# Reading a nanobody interface with a Moritella metal-binding protein

The target, a Moritella metal-binding protein or possibly one domain of it: MTESIHGREIVALLAAQSQGMKEAELLNLIGKQFPQDLFHTCKIKGMDKAQILANMMTKGRIVEKNSVLVAETSCGCKNK

The starting nanobody: QVQLVESGGGLVQAGGSLRLSCAASGIISSIYRMGWYRQAPGKERELVAGIFGFDGGTYYADSVKGRFTISRDNAKNTVYLQMNSLKPEDTAVYYCAARLYNNLYNLYWGQGTQVTVSS

Computed backbone of the complex, before any changes:
């Protein structure tokens, strides 16, 4: 059974890291946590871990600050 | 292997513009993303802008949004950074970087190009 993981799970995984993570370290963590390597958003299906990270960065859900990636919470208020 | 060659740096007055180029050669069909970082003297290297090969999506550091634009010319395998409304704090060595699909855990770096913005 191959379960696809929504990109919000990647944002949540990063948000649990109080000081953020280097991009390479985050990619490694995503691979360990979600070994099926299958991700989606509402618009796009069939992404691997690198592609879903790219999508989250392009949308501003994950940003690079102080040489690490951090989750951006200021835009994610839709799930209140 | 990917080789990255930057050009376009120089001295410019505050408020001016420069356009940096980064030409990629080698096995370029495997490029996951390309981008620009910069390092001012005594500071750590920081992200400026990036563009993904997957979908052409772009991202920017907050300090350059609205002033800098990253773009790509697929026919020349070249990425550009258009820098407008330059400030003295933009003074740095600017580095092109690439991440490849066949080695997502490492960045490949160019040699850097100096940008100096005088007040």
């Amino acid at each position: 059974m191959t379960e696809s993981i929504h990109g919000r799970e990647i944002v949540a995984l990063l948000a649990a890291q109080s000081q953020g993570m280097k991009e390479a370290e985050l990619l490694n963590l995503i691979g360990k946590q979600f070994p099926q390597d299958l991700f989606h958003t509402c618009k796009i299906k069939g992404m691997d871990k690198a592609q879903i990270l790219a999508n989250m960065m392009t949308k501003g859900r994950i940003v690079e600050k102080n040489s690490v990636l951090v989750a951006e919470t200021s835009c994610g208020c839709k799930n209140k | 292997q990917v080789q990255l060659v930057e050009s376009g740096g120089g001295l410019v007055q505050a408020g001016g513009s420069l356009r940096l180029s980064c030409a990629a050669s080698g096995i370029i069909s495997s490029i996951y993303r390309m981008g620009w970082y910069r390092q001012a003297p005594g500071k750590e290297r920081e992200l400026v802008a990036g563009i993904f090969g997957f979908d052409g999506g772009t991202y920017y550091a907050d300090s350059v949004k609205g002033r800098f634009t990253i773009s790509r010319d697929n026919a020349k395998n070249t990425v550009y950074l258009q820098m407008n409304s330059l400030k003295p704090e933009d003074t740095a060595v600017y580095y092109c970087a690439a991440r490849l699909y066949n080695n997502l855990y490492n960045l490949y770096w160019g040699q850097g190009t100096q940008v100096t913005v005088s007040s």

The site spans the target's helical stretches around Glu23 and Ala54, a strand carrying Glu64, and nearby loops. Numbering runs sequentially along each chain, not by an antibody scheme. Every structure and effect here comes from computer prediction, not measurement.

Each step makes one replacement in the nanobody and compares the result with the incumbent, the best design so far.

## 1. Tyr59Val

Tyr59, in CDR2, rests against the target's Met57. Is the nanobody predicted to bind better with Tyr59Val?

Prediction: Yes, better. This variant becomes the incumbent.

Valine keeps the Met57 contact, and the nanobody's Arg33 gains a salt bridge to the target's Glu64. A branched aliphatic side chain may fit beside methionine more easily than a bulky ring.

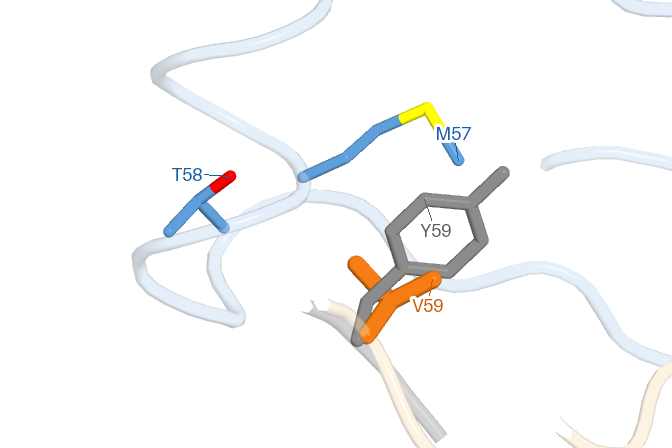
Tyr59Val near Met57 and Thr58, with the old side chain gray, the new one orange and target residues blue. Each close-up shows one of several predicted models, with close polar atoms joined by dashes; the description keeps to bonds found in a majority of the models.

## 2. Arg99His

Arg99, in CDR3, lies against the target's Glu23 and forms a salt bridge with it. Is it true that Arg99His would leave predicted binding unaffected?

Prediction: No, binding would drop sharply.

No reliable pose emerges. Histidine is shorter and mostly uncharged at neutral pH, so it probably cannot sustain the salt bridge.

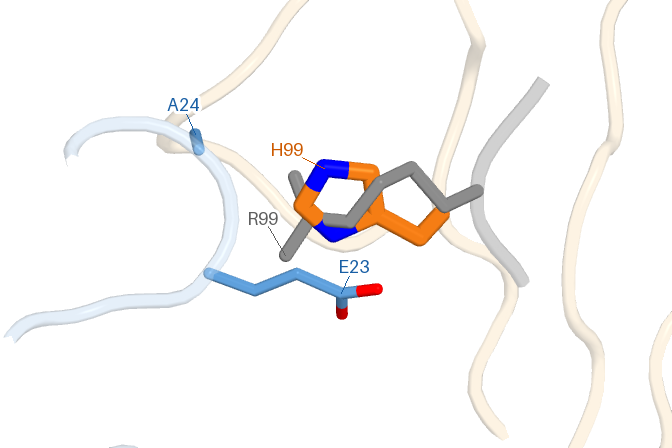
Arg99His, overlaid on the earlier design's pose, near the target's Glu23 and Ala24.

## 3. Tyr32Phe

Tyr32, in CDR1, covers the target's Ala50 and Ala54 and hydrogen-bonds to the Ala50 backbone. Does Tyr32Phe reduce predicted binding?

Prediction: Yes, it reduces it greatly.

The complex cannot be modelled with confidence. Phenylalanine lacks only the hydroxyl, which suggests that the hydrogen bond anchors this ring to the helix.

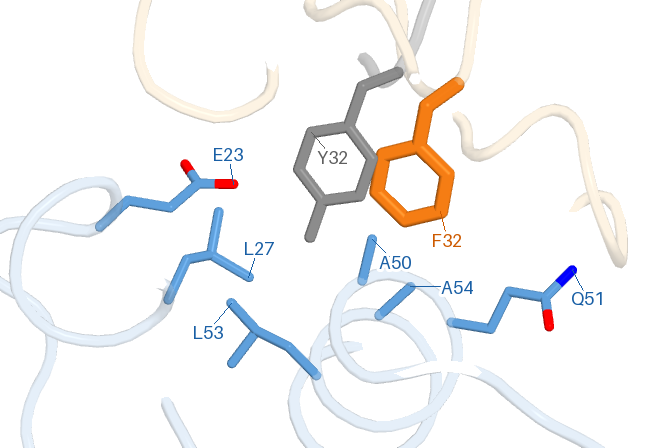
Tyr32Phe with target residues including Ala50, Leu53 and Ala54.

## 4. Leu104Tyr

In the incumbent, CDR3's Leu104 only grazes the target's Ala24 and Leu27. Is predicted binding better after Leu104Tyr, or not?

Prediction: It is not. It is far worse.

Tyrosine settles against the target's Leu27 and Lys49, so the added contact does not explain the drop. The larger ring may be awkward for the loop to accommodate.

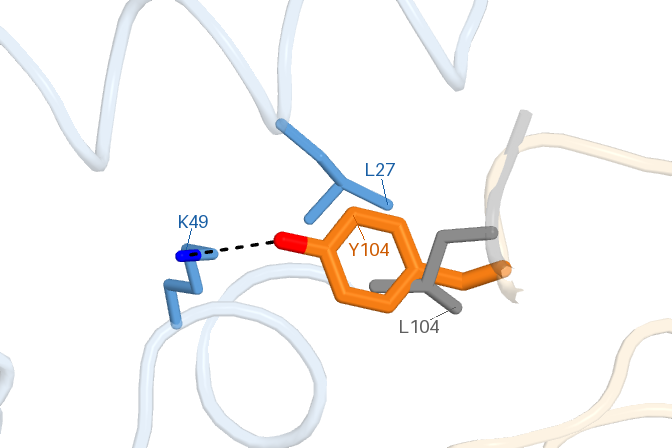
Leu104Tyr beside the target's Leu27 and Lys49.

## 5. Asp55Asn

Asp55, in CDR2, has no lasting contact with the target. Suppose you are considering ordering the Asp55Asn variant. Should you expect better or worse binding than the incumbent's?

Prediction: Better; binding improves. The new incumbent carries Val59 and Asn55.

Asparagine hydrogen-bonds to the target's Thr58, while the nanobody's Phe54 shifts from the target's Ala54 to Met47. A neutral amide can donate hydrogen bonds as well as accept them, which may suit this spot better than a carboxylate.

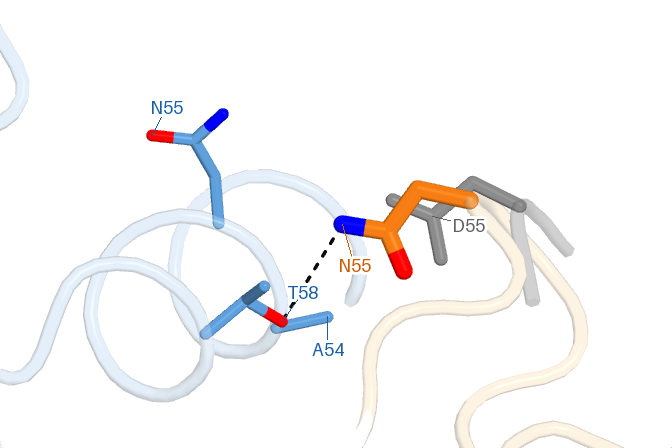
Asp55Asn near the target's Ala54, Asn55 and Thr58.

## 6. Phe52Ile

Phe52, in CDR2, sits on the target's Ala54 and Met57. Is the nanobody predicted to bind better with Phe52Ile?

Prediction: No, much worse.

The variant has no dependable placement on the target. Isoleucine is also hydrophobic, so the ring's breadth and flatness probably matter here.

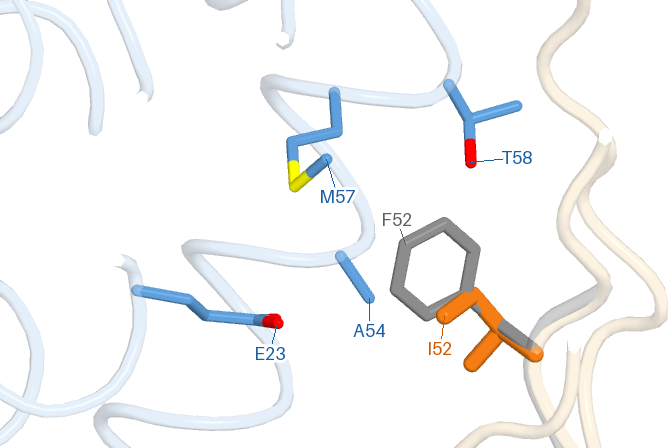
Phe52Ile, overlaid on the earlier design's pose, near the target's Ala54 and Met57.

## 7. Arg99His with Asn55 in place

The incumbent's Arg99 still touches and pairs with the target's Glu23. Is it true that Arg99His would leave predicted binding unaffected in this background?

Prediction: No, binding would fall steeply.

Histidine hardly reaches Glu23. The nanobody's Arg33 also loses its salt bridge to the target's Glu64, and its Tyr101 leaves the target's Ala50. Arg99 thus seems to steady contacts beyond its own.

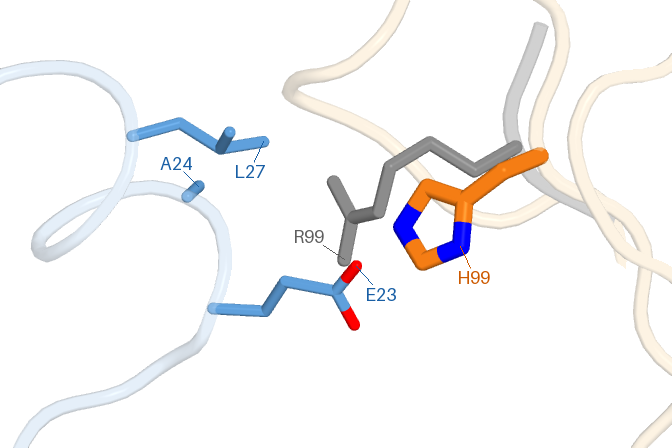
Arg99His beside the target's Glu23, Ala24 and Leu27.

## 8. Gly57Gln

Gly57, in CDR2, just brushes the target's Thr58. Does Gly57Gln reduce predicted binding?

Prediction: Yes, by a wide margin.

Glutamine and the nanobody's Val59 both meet the target's Thr58. However, the nanobody's Asn55 loses its hydrogen bond there, and its Phe54 moves from the target's Met47 back to Ala54. A side chain at position 57 appears to undo the arrangement gained in step 5.

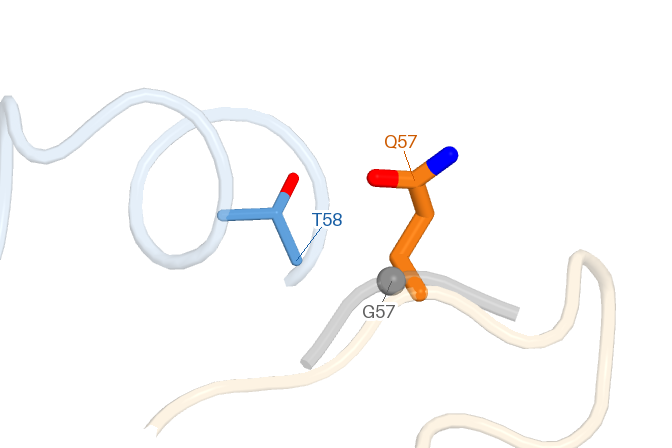
Gly57Gln next to the target's Thr58.

## 9. Phe52Met

The incumbent's Phe52 lies across the target's Ala54 and Met57. Is predicted binding better after Phe52Met, or not?

Prediction: No, it is considerably worse.

The modelled pose is unreliable. Flexible methionine fares poorly, as branched isoleucine does, strengthening the inference that this patch needs an aromatic face.

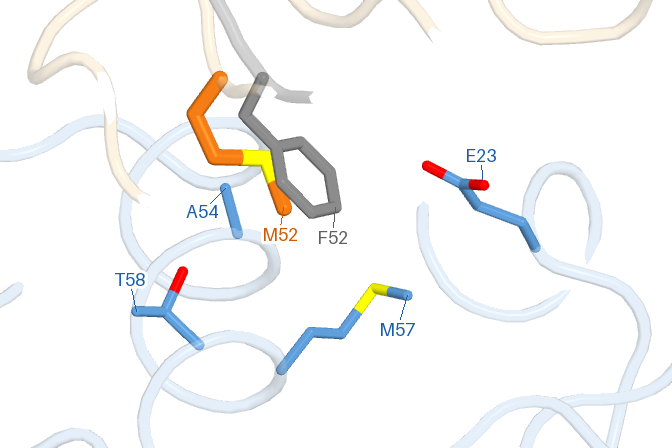
Phe52Met with target residues including Ala54, Met57 and Thr58.

## 10. Tyr101Phe

Tyr101, in CDR3, leans on the target's Ala50. Before ordering Tyr101Phe, should you expect it to bind better or worse than the incumbent?

Prediction: Worse; binding drops a long way.

Phenylalanine keeps the Ala50 contact. The hydroxyl seems to matter, but the contacts do not show why.

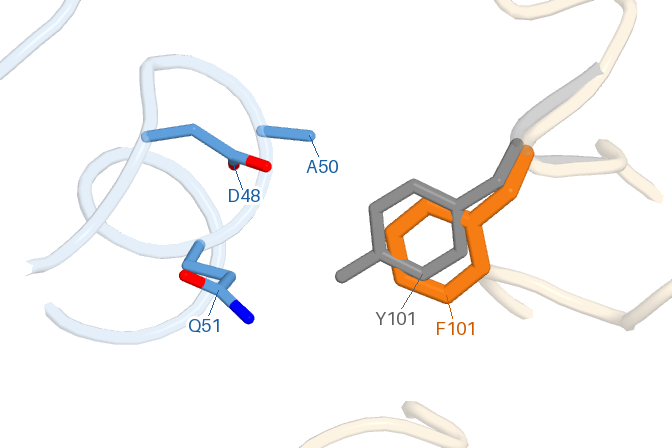
Tyr101Phe near the target's Asp48, Ala50 and Gln51.

## 11. Gly57Trp

The incumbent's Gly57 makes only glancing contact with the target's Thr58. Is the nanobody predicted to bind better with Gly57Trp?

Prediction: No, far worse.

Tryptophan spreads over the target's Ile44, Ala54, Asn55 and Thr58. The target's Thr58 also gains contact with the nanobody's Val59 and a hydrogen bond from the backbone of the nanobody's own Thr58.

Yet, as with glutamine, the nanobody's Asn55 loses its hydrogen bond and its Phe54 trades the target's Met47 for Ala54. Two very different side chains cause the same losses, so the loop probably needs glycine's small size or backbone freedom.

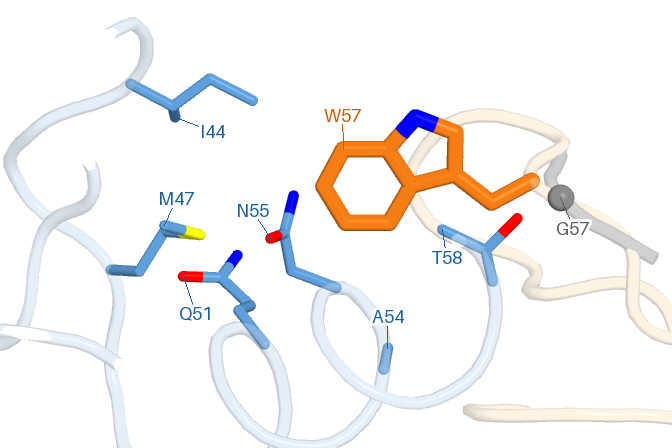
Gly57Trp with target residues including Ile44, Ala54, Asn55 and Thr58.

## 12. Arg33His

Arg33, in CDR1, rests on the target's Glu23 and forms salt bridges with both Glu23 and Glu64. Is it true that Arg33His would leave predicted binding unaffected?

Prediction: No, binding would weaken greatly.

No convincing pose is found. Histidine likely lacks the reach and steady positive charge to span two glutamates.

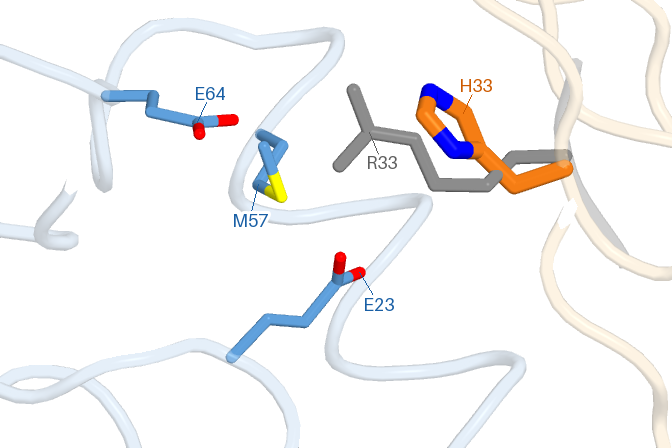
Arg33His, overlaid on the earlier design's pose, with the target's Glu23, Met57 and Glu64.

## 13. Val59Ile

The incumbent's Val59 touches the target's Met57. Does Val59Ile reduce predicted binding?

Prediction: No, it increases it. The incumbent now carries Asn55 and Ile59.

Isoleucine stays on Met57, and the nanobody's Tyr105 gains a hydrogen bond to the target's Lys49. One extra carbon may fill the space better than valine does, without tyrosine's bulk.

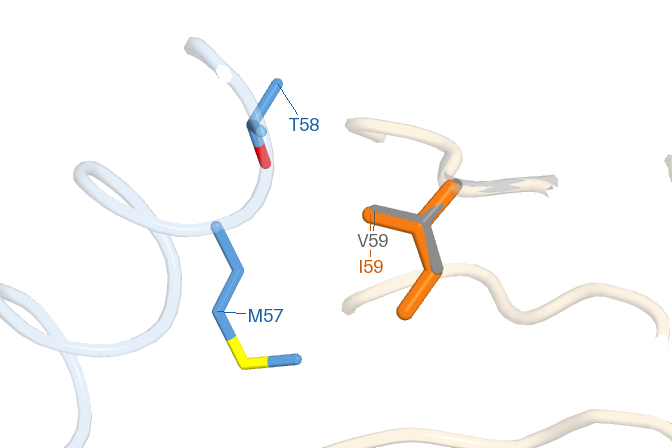
Val59Ile beside the target's Met57 and Thr58.

## 14. Phe52Ile with Ile59 in place

The nanobody's Phe52 still covers the target's Ala54 and Met57. Is predicted binding better after Phe52Ile in this background, or not?

Prediction: It is not; it is much worse.

Again the pose is uncertain. Although Ile59 also touches the target's Met57, it apparently cannot make up for the missing ring.

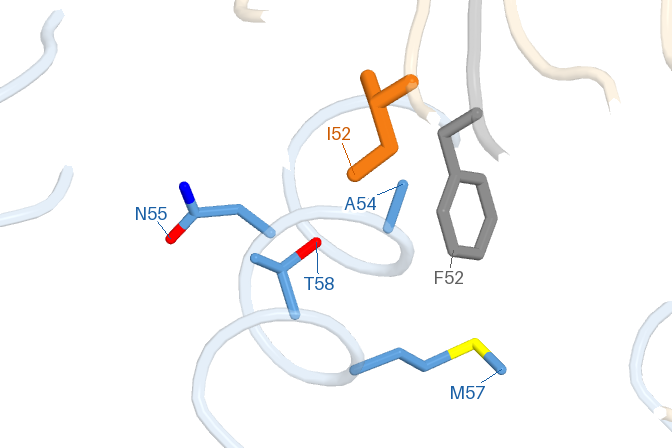
Phe52Ile near the target's Ala54, Asn55, Met57 and Thr58.

## 15. Arg99His with Asn55 and Ile59 in place

The nanobody's Arg99 retains its contact and salt bridge with the target's Glu23. If you ordered Arg99His on this incumbent, should you expect better or worse binding?

Prediction: Worse; binding drops heavily.

The variant finds no trustworthy pose. The same outcome in each background points to a lasting need for a long, positively charged side chain.

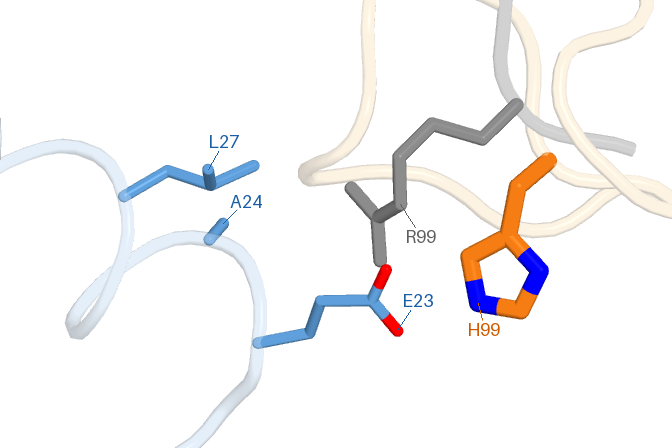
Arg99His near the target's Glu23, Ala24 and Leu27.

## 16. Tyr105Lys

Tyr105, in CDR3, lies along the target's Ala24, Leu27 and Asn28 and hydrogen-bonds to Lys49. Is the nanobody predicted to bind better with Tyr105Lys?

Prediction: No, about the same. The incumbent stays.

Lysine only skims the target's Ala24. Giving up tyrosine's contacts has little effect, suggesting that they contribute less than their extent implies.

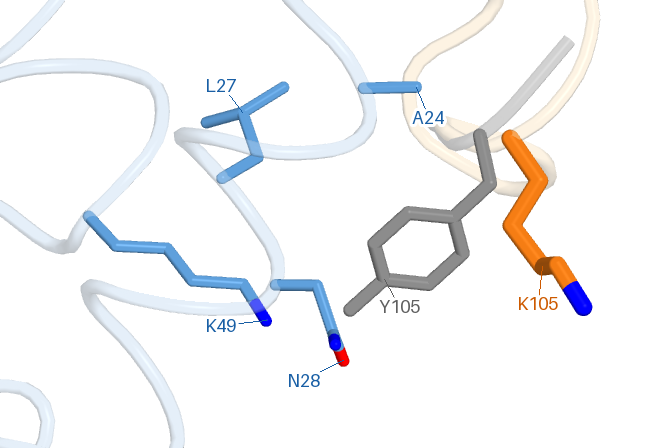
Tyr105Lys with the target's Ala24, Leu27, Asn28 and Lys49.

## What the predictions favor

The best design overall carries Asp55Asn and Tyr59Ile: QVQLVESGGGLVQAGGSLRLSCAASGIISSIYRMGWYRQAPGKERELVAGIFGFNGGTIYADSVKGRFTISRDNAKNTVYLQMNSLKPEDTAVYYCAARLYNNLYNLYWGQGTQVTVSS

It is predicted to bind far better than the starting nanobody, though its modelled interface is only moderately confident.

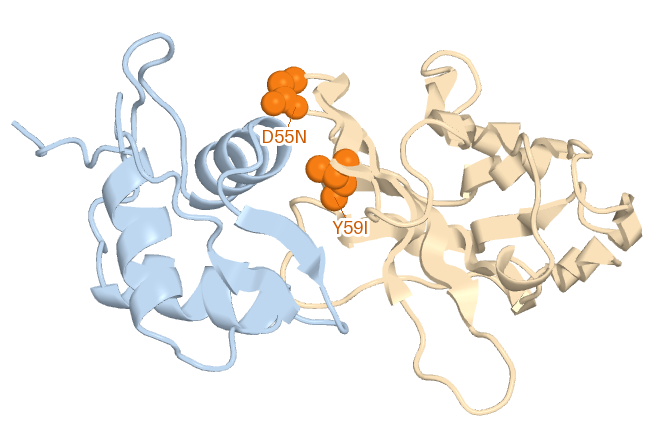
The final complex, with the target pale blue, the nanobody pale orange and the changed side chains as orange spheres.

At the target's acidic Glu23 and Glu64, the predictions favor long, positive side chains, supplied by the nanobody's Arg33 and Arg99. Over the target's Ala50, Ala54 and Met57, they favor the rings of Tyr32, Phe52 and Tyr101, with both tyrosine hydroxyls intact.

In CDR2, they prefer a branched aliphatic residue at 59, with isoleucine the best tried, and asparagine at 55, where it hydrogen-bonds to the target's Thr58. Position 105 in CDR3 appears more forgiving. The framework's Tyr37, Leu47 and Arg45 also meet the target at Glu64 or Ser67, but remain untested.

The predictions argue against histidine in place of either interface arginine, non-aromatic residues at nanobody position 52, and extra bulk at Gly57 or Leu104, even when that bulk touches more of the target.